Client: My target is the ribosome maturation factor RimP from unclassified Bdellovibrionales: MNANENLTNLISAFLAPLGYEVVWLEAQVARERILRVYIDHLEEIPGRRIGIEDCVRVTKALDEPLDQDPHMGPEVEKIFKGTYELEVSSPGIDRPLRRAKDFERFAGREARVHVFRPLTADECGNSAYQAKNPRQKNFLGTVLGIAGEKLRLALSTGTPGKSRTGKSKDKAGSGTTNSAEEVTIPLPLISKANLEPRFDDFESSERELKS

My starting design is a 94-residue minibinder: GRRRSRSVRLDPLVPEPDADGRTVLFRVTATARLTDDDPDTVPLTLRLRPYRDDGRRVDVSDDPVRAELPVSAPGTTATVRVLLNGTVPVTVTL

Predicted structure:
Amino acid sequence: MNANENLTNLISAFLAPLGYEVVWLEAQVARERILRVYIDHLEEIPGRRIGIEDCVRVTKALDEPLDQDPHMGPEVEKIFKGTYELEVSSPGIDRPLRRAKDFERFAGREARVHVFRPLTADECGNSAYQAKNPRQKNFLGTVLGIAGEKLRLALSTGTPGKSRTGKSKDKAGSGTTNSAEEVTIPLPLISKANLEPRFDDFESSERELKS
Amino acid sequence: GRRRSRSVRLDPLVPEPDADGRTVLFRVTATARLTDDDPDTVPLTLRLRPYRDDGRRVDVSDDPVRAELPVSAPGTTATVRVLLNGTVPVTVTL
Repeated sequence: MNANENLTNLISAFLAPLGYEVVWLEAQVARERILRVYIDHLEEIPGRRIGIEDCVRVTKALDEPLDQDPHMGPEVEKIFKGTYELEVSSPGIDRPLRRAKDFERFAGREARVHVFRPLTADECGNSAYQAKNPRQKNFLGTVLGIAGEKLRLALSTGTPGKSRTGKSKDKAGSGTTNSAEEVTIPLPLISKANLEPRFDDFESSERELKS
Repeated sequence: GRRRSRSVRLDPLVPEPDADGRTVLFRVTATARLTDDDPDTVPLTLRLRPYRDDGRRVDVSDDPVRAELPVSAPGTTATVRVLLNGTVPVTVTL
């Protein structure tokens, strides 16, 4: 999937008994030296989010094993040759999607998917689309699920790569067209994927806070 | 063990209505550098910027917004001022 996949899996396995998983790992190594760990609750409970308390708990839990664990320590040393900042973060409403289970969990949701290189016709599973878009590396569409080692994605009817901040109006205007195209994307080729936020979903949460 | 600084980050997106009643998505990133293993409160620094591709002009102060919030309080909120043709308070739950 990306660099640091081994460290990501080691940290996630360590956090699992505490009820957390790692959804994404970032390392900044140049001017700023930051290991950023995006976490989520391991068990999916509607309405439960990662808050300050969870992030503080995870920073405390990771302090020793990042230095002392015979598997994590060396992986961190490959990235950082000295001091660094550990930053533990919530995933946000544009949550990273990393593993097959993430795409299965959020099937029916729109996601933005980036790949390391353009798809071949065979990988794409849609030779007509691939022929018209041979250099495409950024896909916006509805997650349909996983088939084999490939993500199934129903491409959005708009311009590829564009934000869908007006999605509810576009959806209403385009809901009956035959313009949706399906592609497949090999999971190992995905460099980054995130949920695409939608106004209606976020507005519902905000209205709840107003009460 | 190795010495390192520690911080926490909350990265919610917050919608805000515009002049024509549509919503503009903002990304609010709240960070705090930790100096204690078991803090009661955290000194959050908040950054607000438009979510990408929204096309709206939003003037945000260069000055960071600071809030001291309890660690264990569920539904912790902070108000961030956003300039959109004026001053519009935004409430963020962390």

How does it sit?

Consultant: Every structure and outcome here is computed, with no laboratory measurement behind it. The binder's first strand pairs with the target's Tyr84 to Ser90 through backbone hydrogen bonds. Binder Val8, Pro39, Val42 and Val71 cover a helical patch around target Ile52 and Val56, while binder Arg4 forms salt bridges with target Asp63 and Asp67. The second and third strands reach target Pro197, Phe199 and Phe202.

Client: Gain, loss or no change from mutating the binder's Val14 to Arg, Val71 to Ala and Ser72 to Glu?

Consultant: A large predicted loss. Val14 rested on target Phe202 and Val71 on target Glu53 and Val56. The candidate cannot be placed reliably, so I can only suspect lost hydrophobic contact and repulsion between Glu72 and target Glu53.

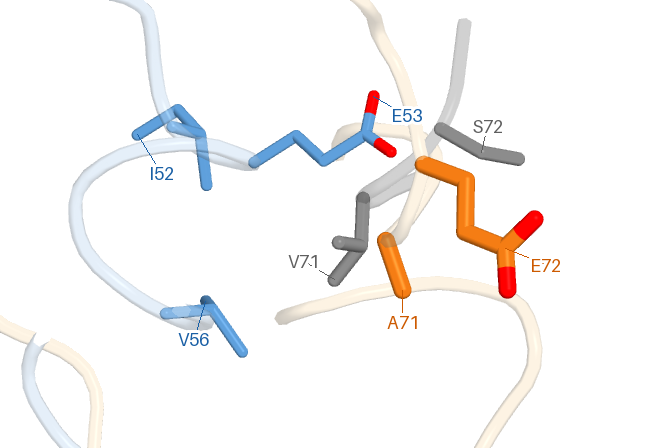
Val71 to Ala and Ser72 to Glu near target Ile52, Glu53 and Val56, with old side chains gray, new ones orange and target residues blue. The close-ups each come from a single predicted structure, whose polar contacts are dashed; the description keeps to bonds found in a majority of the models.

Client: Is Thr23 to Leu with Val42 to Ala an upgrade?

Consultant: No, a predicted downgrade. Leu23 keeps threonine's contact with target Phe199, but Ala42 lets go of target Ile52, and binder Val71 loses target Glu53. Alanine may be too short, though neither mutation is tested alone.

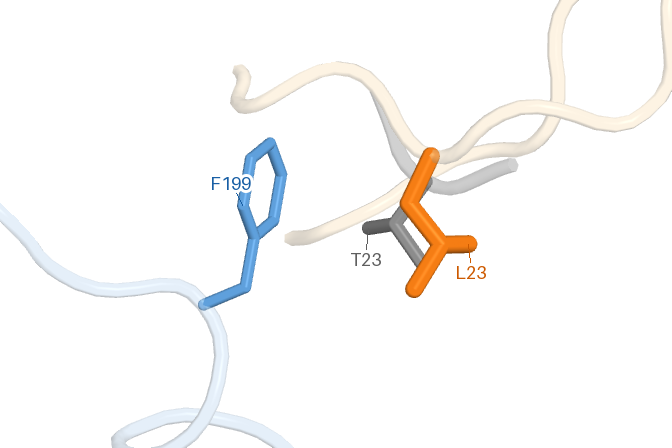
Thr23 to Leu beside target Phe199.

Client: I'm considering ordering Pro39 to Ala with Tyr51 to Ile. Does it bind better or worse?

Consultant: Worse; predicted binding drops. Pro39 lay against target Val56 and Tyr51 against target Pro197. Removing both rings may loosen two separate patches, but the new pose is too uncertain to tell.

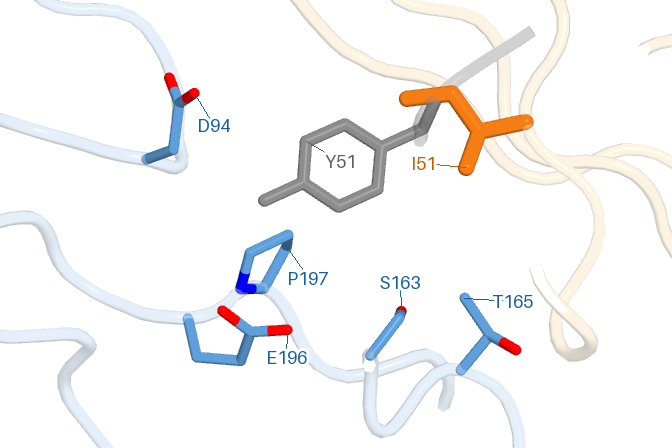
Tyr51 to Ile, overlaid on the earlier pose, near target Asp94, Glu196 and Pro197.

Client: If we change Gly1 to Tyr and Ser7 to Met, do we lose affinity?

Consultant: No, predicted affinity is kept. Tyr1 finds target Gln68, while Met7 trades a hydrogen bond to target Glu85 for packing against target Glu87. The backbone pairing survives, which may explain the tolerance. The starting design remains our template.

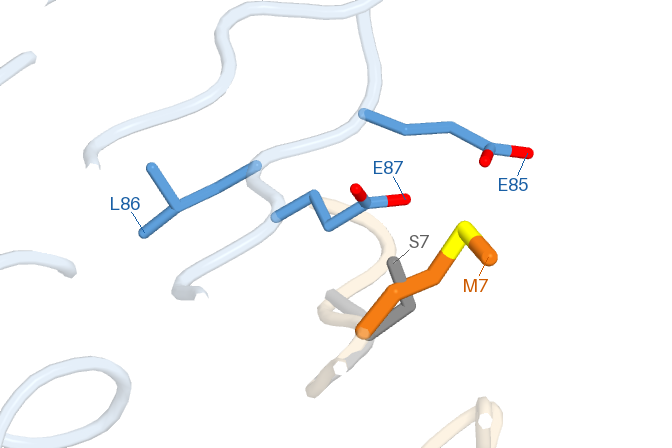
Ser7 to Met beside target Glu85, Leu86 and Glu87.

Client: Is Arg4 to Lys with Val8 to Ile expected to keep, gain or lose binding?

Consultant: It is expected to gain, and becomes the template. The pose shifts. Lys4 keeps both salt bridges, drops a hydrogen bond to target Tyr84 and adds contact with target Leu86. Ile8, like valine, sits on target Cys55 and Val56, where its extra carbon may fill the space better, but the credit cannot be divided.

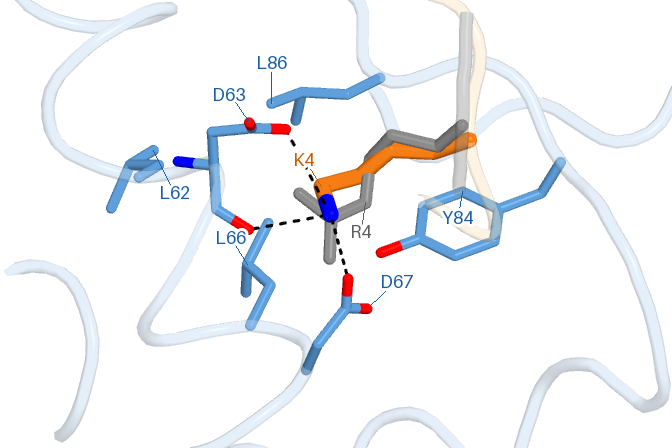
Arg4 to Lys among target Asp63, Asp67, Tyr84 and Leu86.

Client: Gain, loss or no change from Lys4 to Arg with Arg9 to Leu?

Consultant: A large computed loss, with a shifted pose. Arg4 retains the salt bridges. Leu9 preserves strand pairing but gives up arginine's contact with target Arg36 and hydrogen bond to target Tyr38. That polar surface may suit leucine poorly.

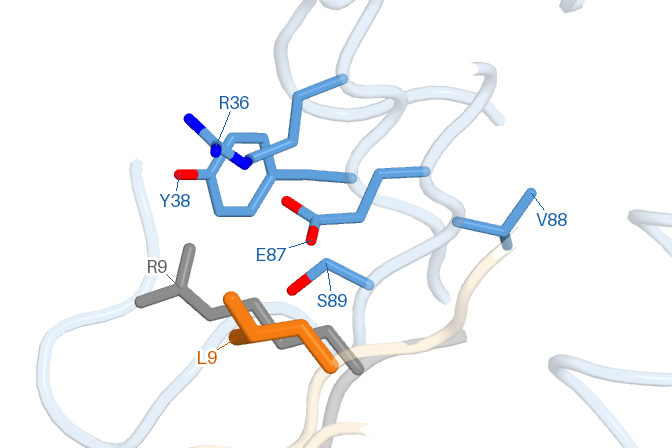
Arg9 to Leu near target Arg36, Tyr38 and Glu87.

Client: Is Asp11 to Ser with Pro15 to Lys an upgrade over the template?

Consultant: Yes, a predicted upgrade, and both carry forward. Ser11 keeps the backbone hydrogen bond to target Ser90 but no longer touches target Gly92. Position 15 moves from target Phe202 to Phe199. These contacts don't clearly explain the gain; added net positive charge might suit the target's acidic residues.

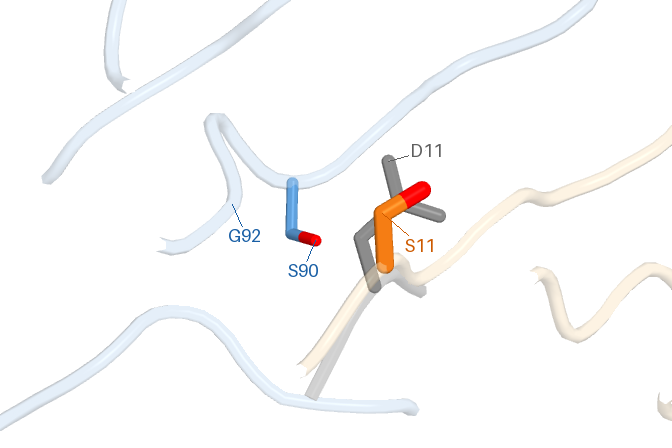
Asp11 to Ser beside target Ser90 and Gly92.

Client: Would I get better or worse binding by ordering Ser11 to Phe with Pro74 to Met?

Consultant: Worse, by prediction. Phe11 holds the bond to target Ser90 and adds contact with target Gly92, while Met74 loses proline's contact with target Glu53. Bulk in one loop or flexibility in the other could be responsible.

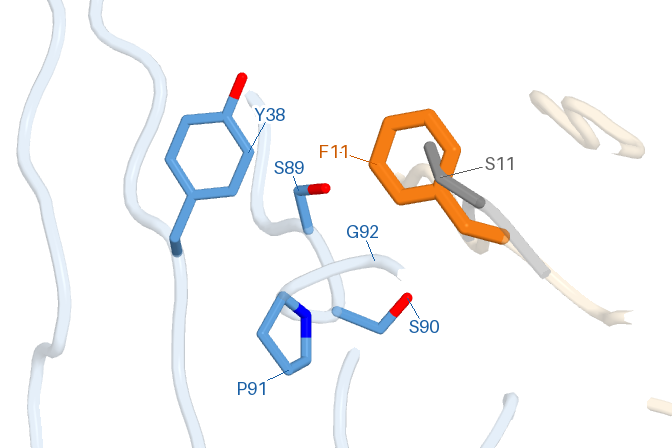
Ser11 to Phe near target Ser90, Pro91 and Gly92.

Client: Do we lose affinity with Lys15 to Glu and Pro74 to Leu?

Consultant: Yes, modelled affinity falls. Glu15 leaves target Phe199 and only grazes Phe202, while position 74 switches from target Glu53 to Val56. The pose shifts, and the binder's first two residues lose backbone bonds to the target, so the cause is hard to locate.

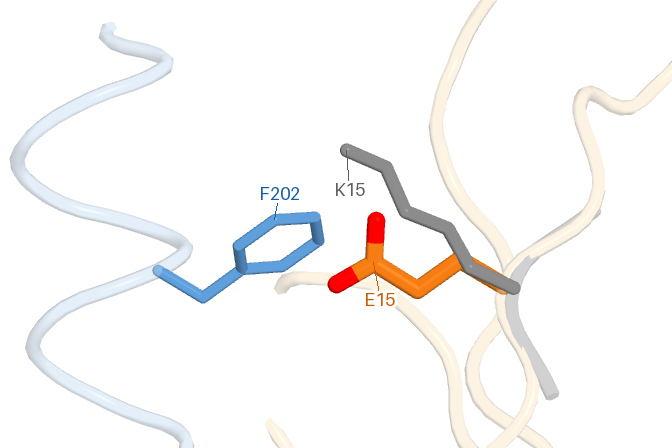
Lys15 to Glu near target Phe202, with the old binder overlaid on the new pose.

Client: Should we expect Lys4 to Arg, Leu25 to Phe and Thr76 to Pro to keep, gain or lose binding?

Consultant: A gain is expected, and all three enter the template. Lys4 had come to lie by target Thr83 and Tyr84; in the shifted pose, Arg4 bridges to target Asp63 and Asp67. Phe25 spans target Phe199 and Phe202, where leucine met only the former, and Pro76 just brushes target Ile52. Binder Leu94 also gains a backbone bond to that isoleucine. Charge pairing and aromatic packing may both contribute.

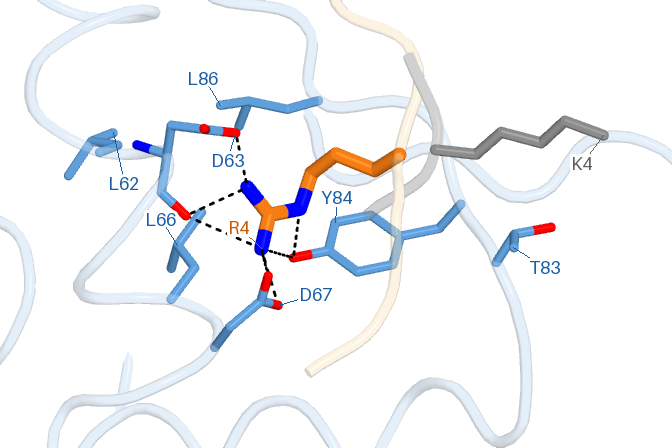
Lys4 to Arg among target Asp63, Asp67, Thr83 and Tyr84.

Client: Gain, loss or no change from Arg2 to Trp with Arg9 to Lys?

Consultant: Essentially no predicted change, so the template stays. Arg2 hardly touched the target, and Trp2 finds no lasting partner. Lys9 keeps the strand pairing and adds a salt bridge to target Glu87, suggesting that either long, positive side chain fits.

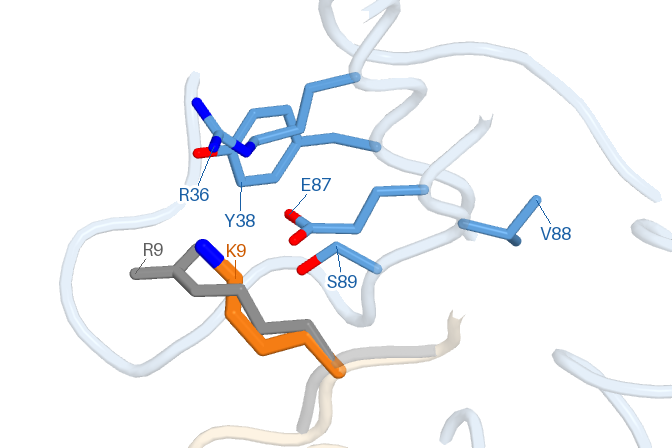
Arg9 to Lys near target Arg36, Glu87 and Ser89.

Client: Is Phe25 to Leu with Val71 to Ile an upgrade?

Consultant: No, a computed downgrade. Leu25 still touches both target phenylalanines, and Ile71 still covers target Ile52, Glu53 and Val56. However, binder Pro39 loses target Val56 and binder Leu94 its backbone bond, so the altered shapes may disturb the wider fit.

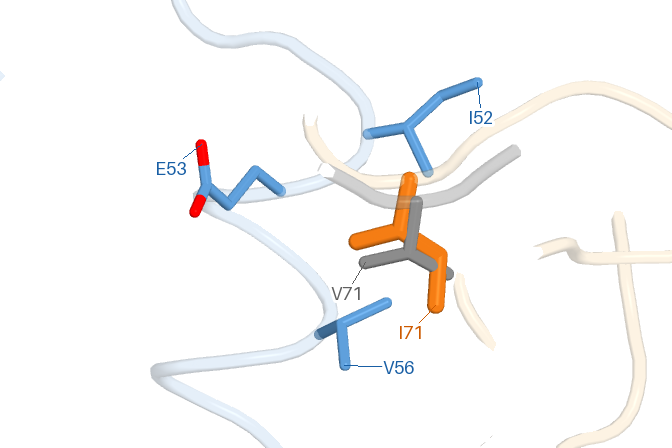
Val71 to Ile against target Ile52, Glu53 and Val56.

Client: Suppose I order Lys15 to Arg with Arg27 to Pro. Better or worse?

Consultant: Worse; predicted binding drops. Position 15 has no stable contact in either template or candidate. Arg27 lay against target Ile93 and Phe199 and formed a salt bridge with target Asp94. Proline loses all of that and, lacking a backbone amide hydrogen, may also disrupt the strand.

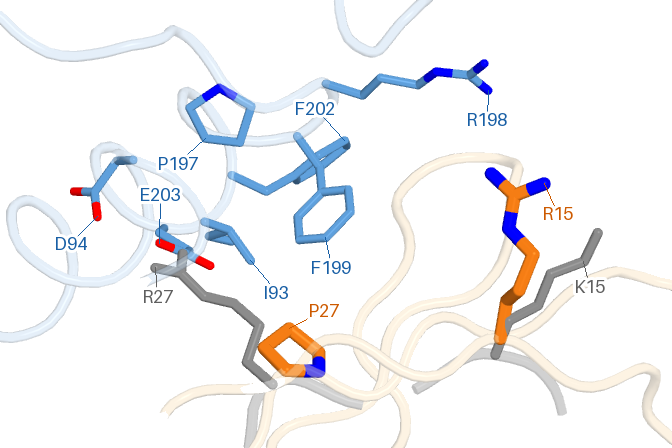
Arg27 to Pro and Lys15 to Arg near target Ile93, Asp94 and Phe199.

Client: If we change Ile8 to Asn, Val42 to Phe and Asp53 to Met, do we lose affinity?

Consultant: Yes, predicted affinity falls sharply, and no dependable pose emerges. Ile8 and Val42 covered target Cys55, Val56 and Ile52, whereas binder Asp53 was peripheral. A polar amide and a bulky ring plausibly fit that hydrophobic patch badly.

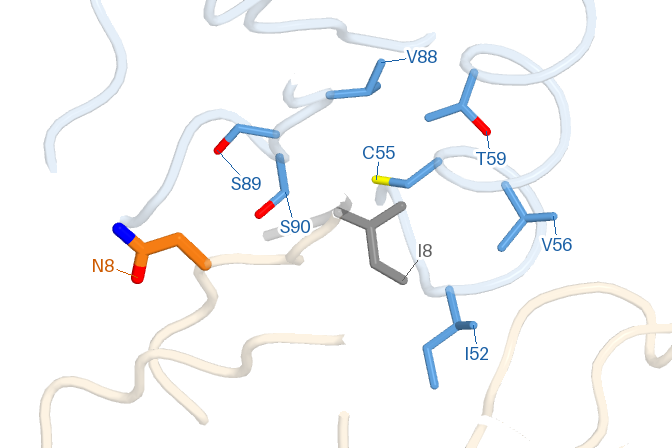
Ile8 to Asn, overlaid on the earlier pose, near target Ile52, Cys55 and Val56.

Client: Is Ile8 to Val with Phe25 to Arg expected to keep, gain or lose binding?

Consultant: It is expected to lose binding. Val8 meets the same target residues with one carbon fewer, and Arg25 keeps target Phe202 but loses Phe199. Both mutations probably thin the hydrophobic packing.

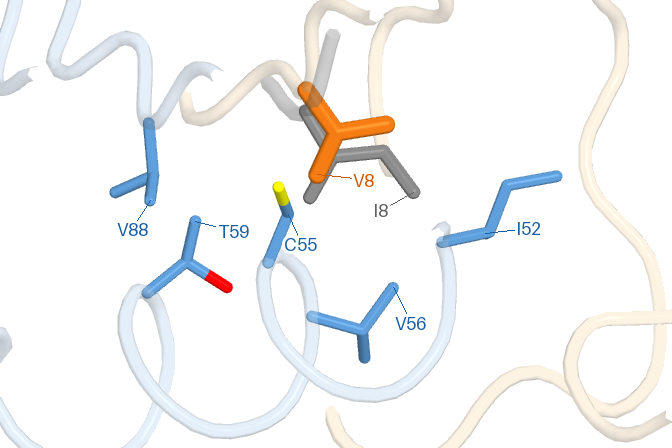
Ile8 to Val beside target Cys55 and Val56.

Client: Gain, loss or no change from Ser5 to Ala with Ile8 to Ala?

Consultant: A large predicted loss. Ala5 keeps the backbone bond to target Leu86 but loses the one to Tyr84. Ala8 still touches target Cys55 and Val56, yet binder Pro39, Val42 and Val71 each lose a contact on that helix. A larger residue at position 8 may support this whole cluster.

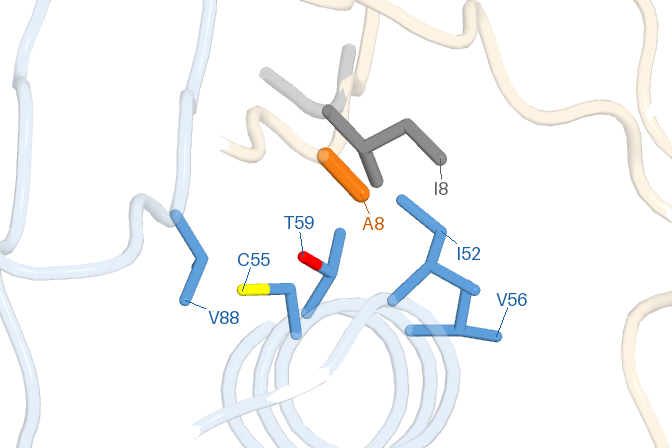
Ile8 to Ala near target Ile52, Cys55 and Val56.

Client: Is Asp37 to Tyr with Pro70 to Ile an upgrade?

Consultant: No, a steep predicted downgrade. Asp37 only skimmed target Lys60; Tyr37 lies on target Ile52 and Val56 and hydrogen bonds to target Glu53. Ile70 makes no lasting contact. The pose shifts, costing binder Asp38 its salt bridge to target Lys60 and binder Pro39 its hold on target Val56. Tyrosine may be competing for an occupied surface.

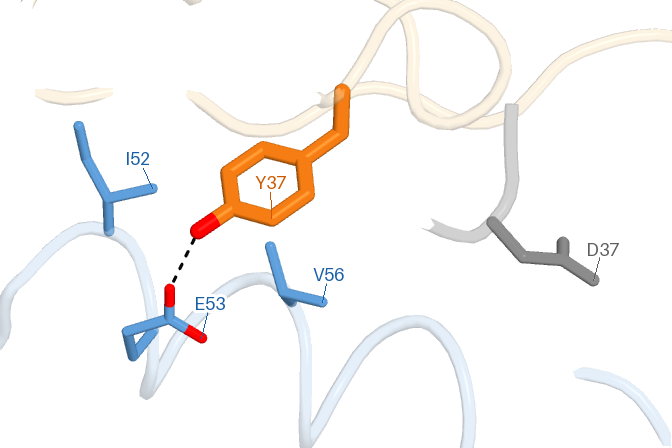
Asp37 to Tyr near target Ile52, Glu53 and Val56, with the old binder overlaid on the new pose.

Client: Which design comes out best overall?

Consultant: The template carrying Val8 to Ile, Asp11 to Ser, Pro15 to Lys, Leu25 to Phe and Thr76 to Pro, with Arg4 restored. Its interface is confidently modelled, and its predicted binding is far better than the starting design's: GRRRSRSIRLSPLVKEPDADGRTVFFRVTATARLTDDDPDTVPLTLRLRPYRDDGRRVDVSDDPVRAELPVSAPGPTATVRVLLNGTVPVTVTL

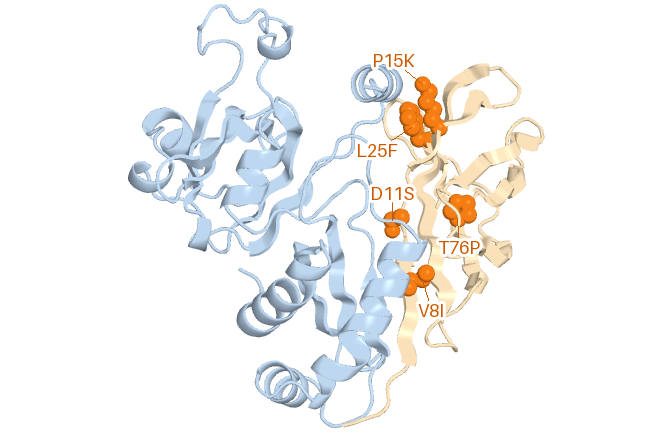
The final complex, with the target pale blue, the binder pale orange and side chains that differ from the start as orange spheres.

Client: What does this target want from a binder?

Consultant: Since the mutations come in groups, preferences at single positions are inferences. The predictions favor a strand, binder positions 5 to 9, paired with target Tyr84 to Ser90. Beside it, they favor snug hydrophobic cover of target Ile52, Cys55 and Val56, supplied by binder Ile8, Leu10, Pro39, Val42 and Val71.

On the flanks, they favor binder Arg4 against target Asp63 and Asp67, binder Arg27 against target Asp94, and an aromatic ring at binder position 25 against target Phe199 and Phe202. Binder position 9 appears to accept arginine or lysine, and position 11 a small serine.

They disfavor candidates that shrink binder position 8 or make it polar, resize the valines at 42 or 71, put leucine at 9 or proline at 27, or crowd the target helix with tyrosine at 37.